The starting design is a 74-residue minibinder directed at a pseudouridine synthase RsuA/RluA-like domain-containing protein from Alphaproteobacteria. It lays its second strand between target strands, hydrogen-bonding along the backbone, with helices and loops covering the surface on either side. All structures and binding effects here are computed predictions, not experimental measurements.

Target sequence: MNRKKMAVVEQGGKHAVTHYQTQTAYWSAQGTPIAAKIICQLETGRTHQVRVHMAHKGTALIGDPLYARAARLPSKTPQALAHAVSGLGRQALHAAELGFIHPITGEFLKFSSALPYDLKHLEDLLERHGQT

Starting binder sequence: GPKLKFDLDDEEGLVEAILKVFPNISKEVAKQALAKAKETLNQGIAFVAFTDEKSPDDKKKFLDALEKLDAEQQ

The first design combines the binder mutations A46I, F47I and F62L. A46 pairs with the backbone of target I38, F47 lies against target L115, L122 and L126, and F62 meets target W27 and P33. The combination is predicted to be damaging. No reliable pose emerges, so any explanation is tentative, but enlarging a central strand residue while shrinking two aromatic ones may spoil the fit.

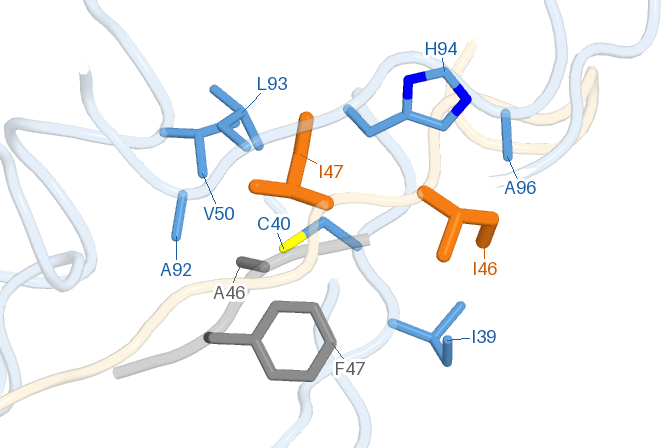
F47I and A46I, overlaid on the earlier pose near target I39, C40 and L93, with old side chains gray, new ones orange and target residues blue. These views use one predicted model apiece and draw its polar contacts as dashes; the text follows the consensus of the predictions, so the two can differ.

F50S, D52V and L69S alter loop residues that touch target P33, A70 (faintly) and T22, respectively. They are predicted to be tolerated, without gain, and are not kept. S50 forms a backbone hydrogen bond with target R72, perhaps offsetting lost packing.

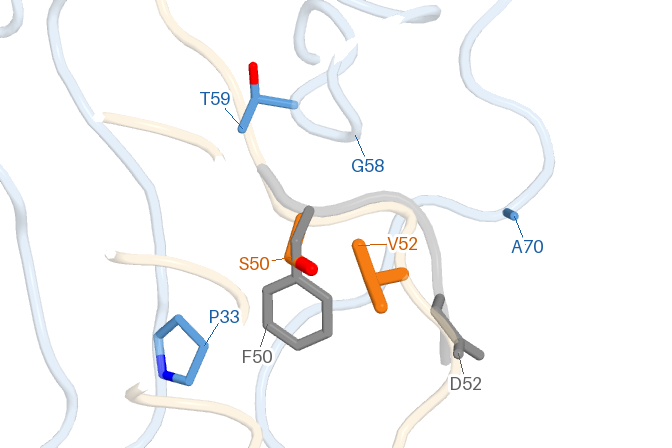
F50S and D52V near target P33, G58 and A70.

Next come G44E, F50P and T51D. G44 bonds to the backbone of target C40, F50 rests on target P33, and T51 bonds to target G58. The modelled interface improves, and all three are carried forward. E44 retains the strand pairing and reaches target L93 and H94, plausibly filling space that glycine leaves empty. P50 and D51 keep their partners.

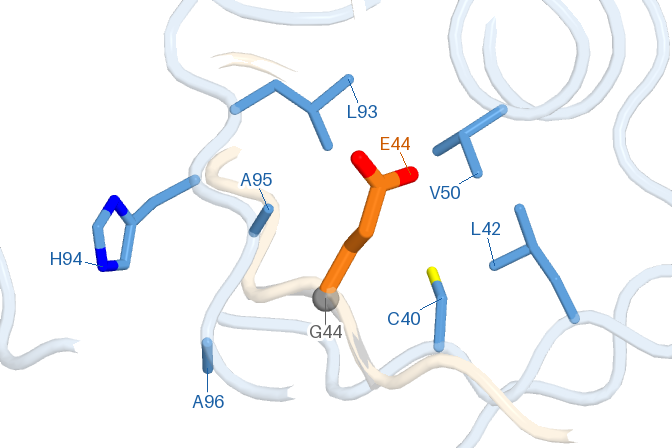
G44E beside target C40, L93 and H94.

L41N alone replaces a leucine just before the second strand that only grazes target L42 and G99. It is predicted to strengthen binding and joins the best design so far. N41 sits against target G99 and forms a backbone hydrogen bond with it. Asparagine readily adopts turn conformations, which may help position this bond.

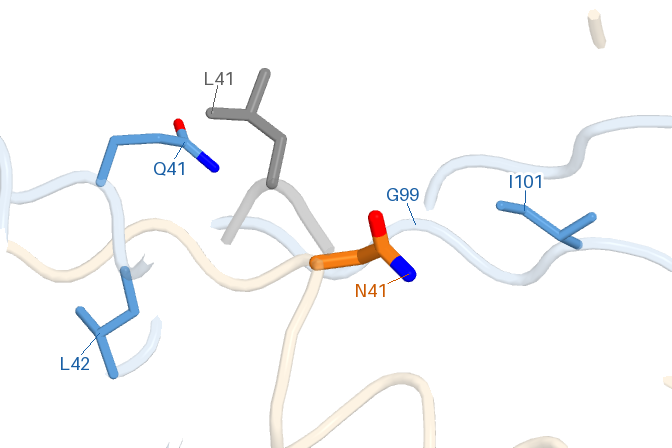
L41N near target L42 and G99.

F6Q, N42M and Q73N change a loop phenylalanine touching target F111, a strand residue bonded to target L42, and a glutamine skimming target Q21. This design comes out behind in the prediction. M42 adds contacts with target A95 and L98, but Q6 leaves target F111 and the binder's N-terminus releases target L109 and K110. Losing the hydrophobic ring is a likely cause.

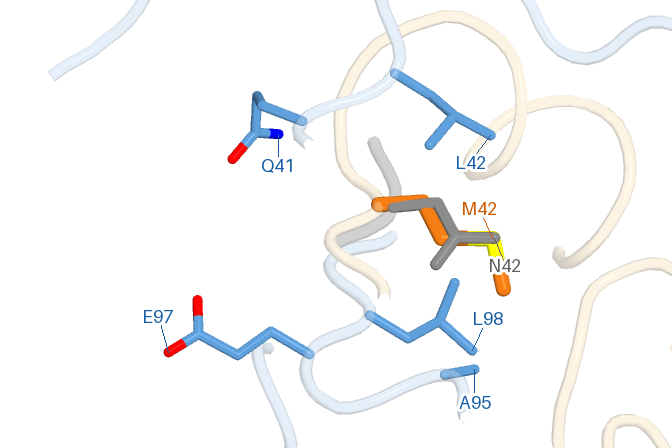
N42M near target L42, A95 and L98.

K3V, N24D and E39R replace a lysine that contacts target K110 and forms a salt bridge with target E97, a loop residue with no lasting contact, and a helix residue bonded to target G45. Together they are predicted to be advantageous and are retained. V3 stays against target K110, and R39 touches target G45 without the bond. D24 hydrogen-bonds to target H102, and the side chain of binder N41 now bonds to target G99; these additions may outweigh the losses.

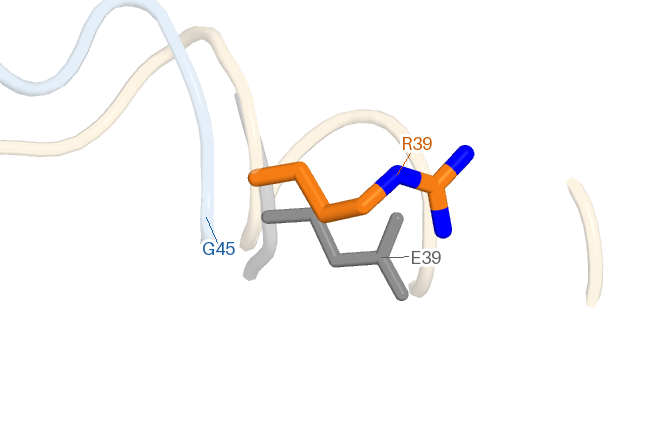
E39R beside target G45.

In the design with F6V, L8Y and E44L, the old residues touch target F111, the target patch of A95 to L98 with F111, and target L42 and L93, respectively. The modelled interface deteriorates. V6 keeps its contacts, Y8 adds hydrogen bonds, and L44 reaches target H94 and A95. These contacts do not explain the decline, although binder A17, D24 and A33 lose some packing.

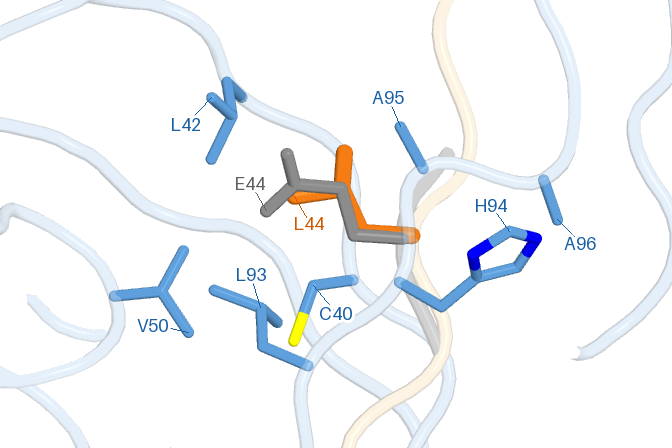
E44L among target L42, L93, H94 and A95.

L34R and R39I alter second-helix residues touching target F100 and G45, while I45V shortens a strand residue lying against target K37, A96 and L115. The set is predicted to be very harmful. R34 has no stable partner, I39 only brushes target G99, and V45 trades target A96 for I39. Placing a charge where leucine covered an aromatic ring may be costly, and N-terminal contacts also disappear.

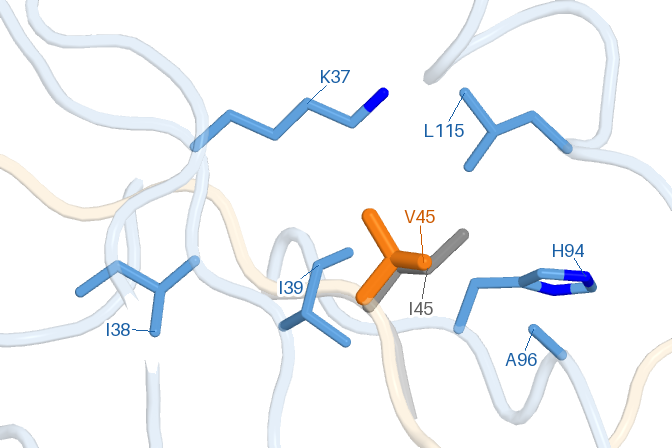
I45V near target K37, I39, A96 and L115.

L8W, D58L and K59H affect the leucine in the patch around target L98 and F111, and loop residues touching target P33 and G58. They are predicted to weaken binding. L58 stays on target P33 and H59 moves to target W27 and G31. W8 retains only target A95, suggesting that tryptophan fits poorly in leucine's place.

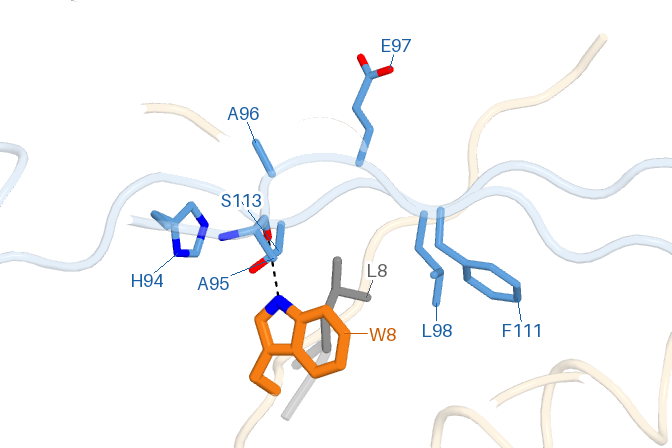
L8W near target A95, L98 and F111.

A37M, A46I and L69E replace an alanine just reaching target L98 to F100, the alanine paired with target I38, and a leucine now lacking a steady partner. The design falls far behind in the prediction. M37 meets target F100 and I101, I46 pushes in among target V50, M54 and L61, and E69 grazes target K57. Binder N41 loses side-chain bonding and packing with target G99, so the added bulk may disturb the fit.

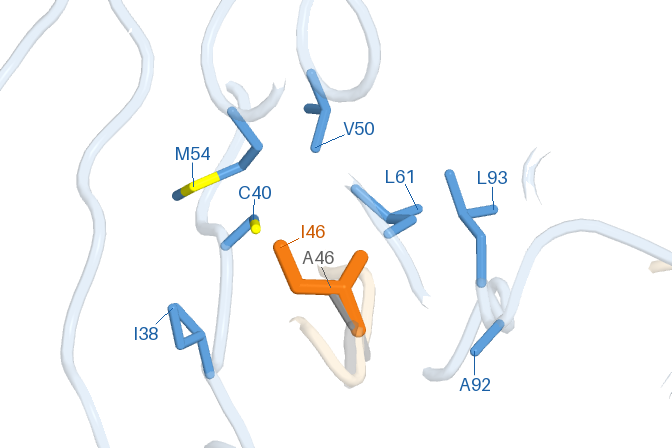
A46I among target I38, V50, M54 and L61.

Another design carries T40E, N42M, E53D and L66M. T40 skims target L42 and E43, N42 touches target L42 and L98, E53 has no regular contact, and L66 meets target T22 and A36. These mutations are predicted to be helpful and enter the best design so far. E40 bonds to target Q41 through the backbone, M42 covers target A95 and L98, and the other two change little. Methionine plausibly suits that nonpolar patch, which casts further suspicion on F6Q in the earlier N42M design.

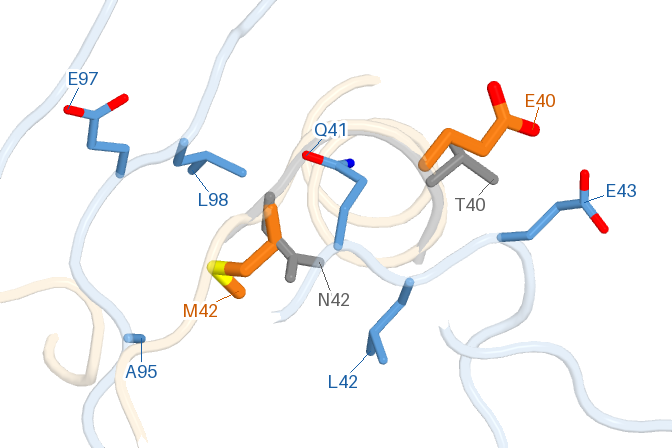
N42M and T40E near target Q41, A95 and L98.

I18Y, A37V, V48Y and Q73Y all add bulk. I18 touches target F100 and F111, A37 meets target L98, V48 nestles among target I38, M54 and L61, and Q73 brushes target Q21. The modelled interface deteriorates sharply. The pose shifts, Y18 loses target F111, V37 moves toward target F100, and Y73 finds new partners around target T47. Y48 keeps most contacts, but crowding may displace the binder.

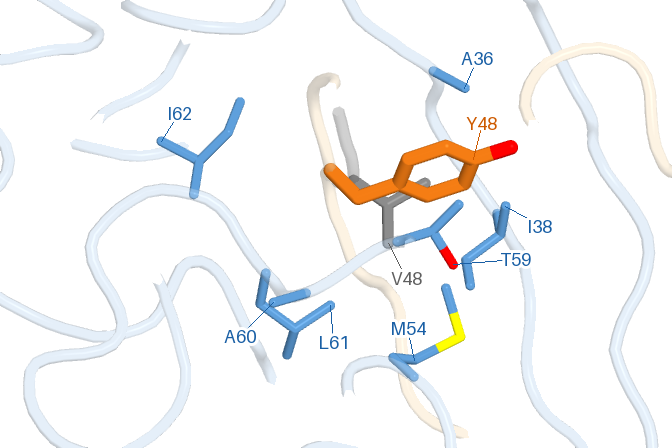
V48Y among target I38, M54 and L61.

A17F, A37S, E40V and D52I change residues contacting target F111, L98, Q41 and A70, in that order. They are predicted to be severely damaging. F17 adds target L98, S37 bonds to target G99, and V40 and I52 lose their backbone bonds, with I52 meeting target R72 instead. The N-terminus leaves target L109 and K110, possibly because the larger F17 intrudes nearby.

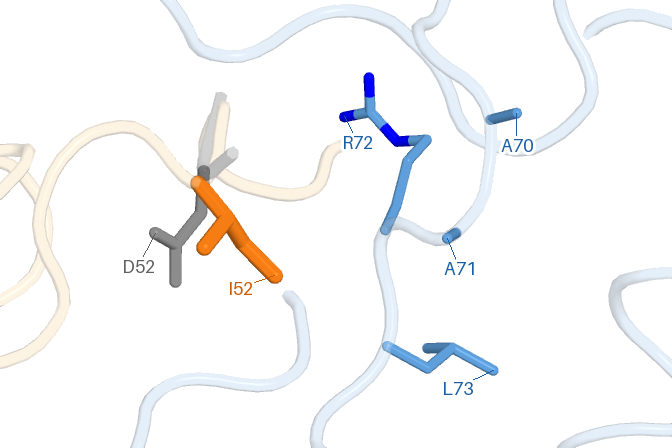
D52I near target A70 and R72.

R39E, A49S and Q73N involve weak contacts around target G45 and Q21, and an alanine that bonds to target A60 and touches target I62. The set is predicted to be harmless but brings no gain and is left out. S49 adds a hydrogen bond to target I34, E39 touches target G45, and N73 stays peripheral. Binder position 39 apparently accepts either charge.

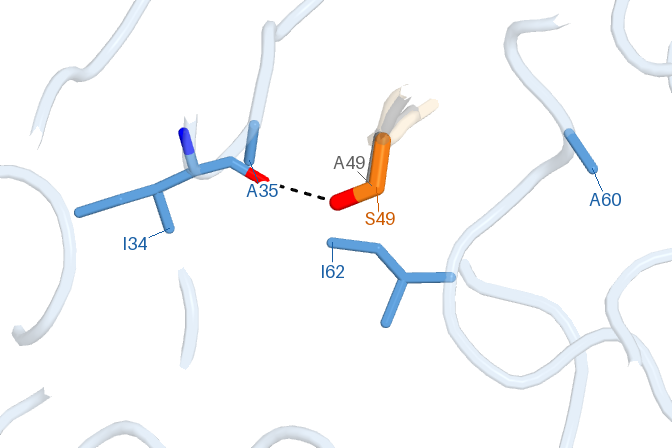
A49S near target I34, A60 and I62.

L8Y and E44L return with D24S. L8 occupies its patch beside target F111, E44 touches target L93 to A95, and D24 bonds to target H102. The combination is predicted to weaken binding greatly. L44 remains paired with target C40, but Y8 leaves the patch, S24 loses target H102, and N-terminal contacts break. Tyrosine's different placements in two designs suggest an unreliable fit.

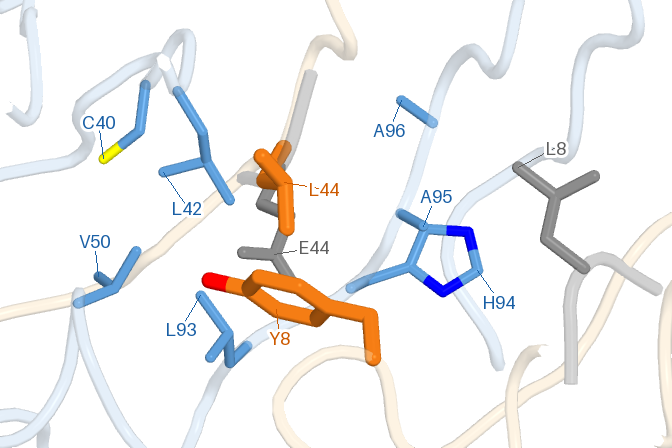
E44L and L8Y near target L42, L93 and A95.

N41I, P50N and D70E replace the asparagine bonded to target G99, the proline on target P33, and an aspartate hydrogen-bonded to target T22. This design comes out well behind in the prediction. The pose moves, I41 loses its hydrogen bonds, N50 only skims target A71 and R72, and E70 has no stable contact. The decline fits the earlier preference for asparagine over leucine at position 41, although all three mutations may contribute.

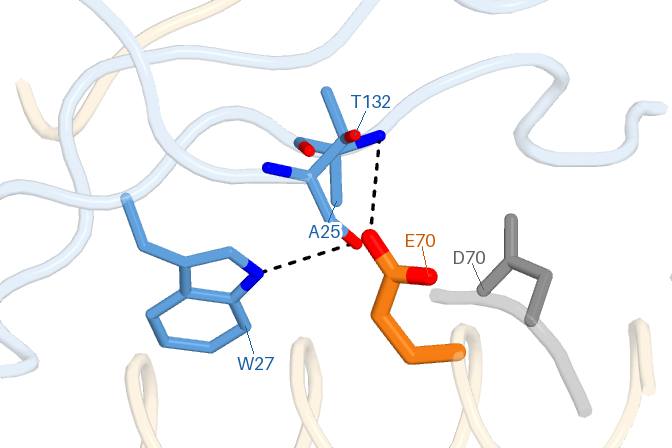
D70E, with the old binder overlaid on the new pose, near target A25, W27 and T132.

The best design overall carries K3V, N24D, E39R, T40E, L41N, N42M, G44E, F50P, T51D, E53D and L66M. It comes out far ahead of the start in the prediction, with a confidently modelled interface.

Final binder sequence: GPVLKFDLDDEEGLVEAILKVFPDISKEVAKQALAKAKRENMQEIAFVAPDDDKSPDDKKKFLDAMEKLDAEQQ

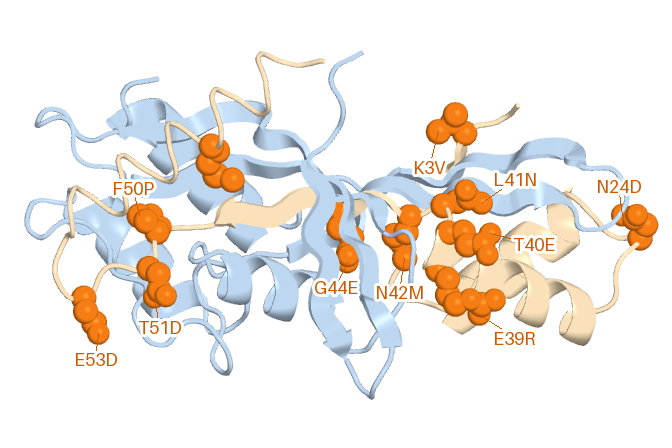
The final complex, with the target pale blue, the binder pale orange and side chains that differ from the start as orange spheres.

For this target, the predictions favor a binder strand at positions 43 to 48 that pairs with the target backbone on both sides. Binder I45 and F47 supply hydrophobic contact around target L115, with a small A46 and a compact V48 facing target I38 and L61. Binder F6, L8 and I18 cover target F111, M42 meets target L98, and F62 lies against target W27. The favored polar residues are binder N41 at target G99, D24 at target H102 and D70 at target T22; only N41 is tested in isolation.

The predictions disfavor designs with larger side chains at binder positions 8, 17, 18, 46 and 48, replacements for A37, or a hydrophobic residue at 41, though most of this evidence comes from combined mutations. Extra contacts alone do not ensure stronger predicted binding, especially when the binder's N-terminus loses its hold on target L109 and K110.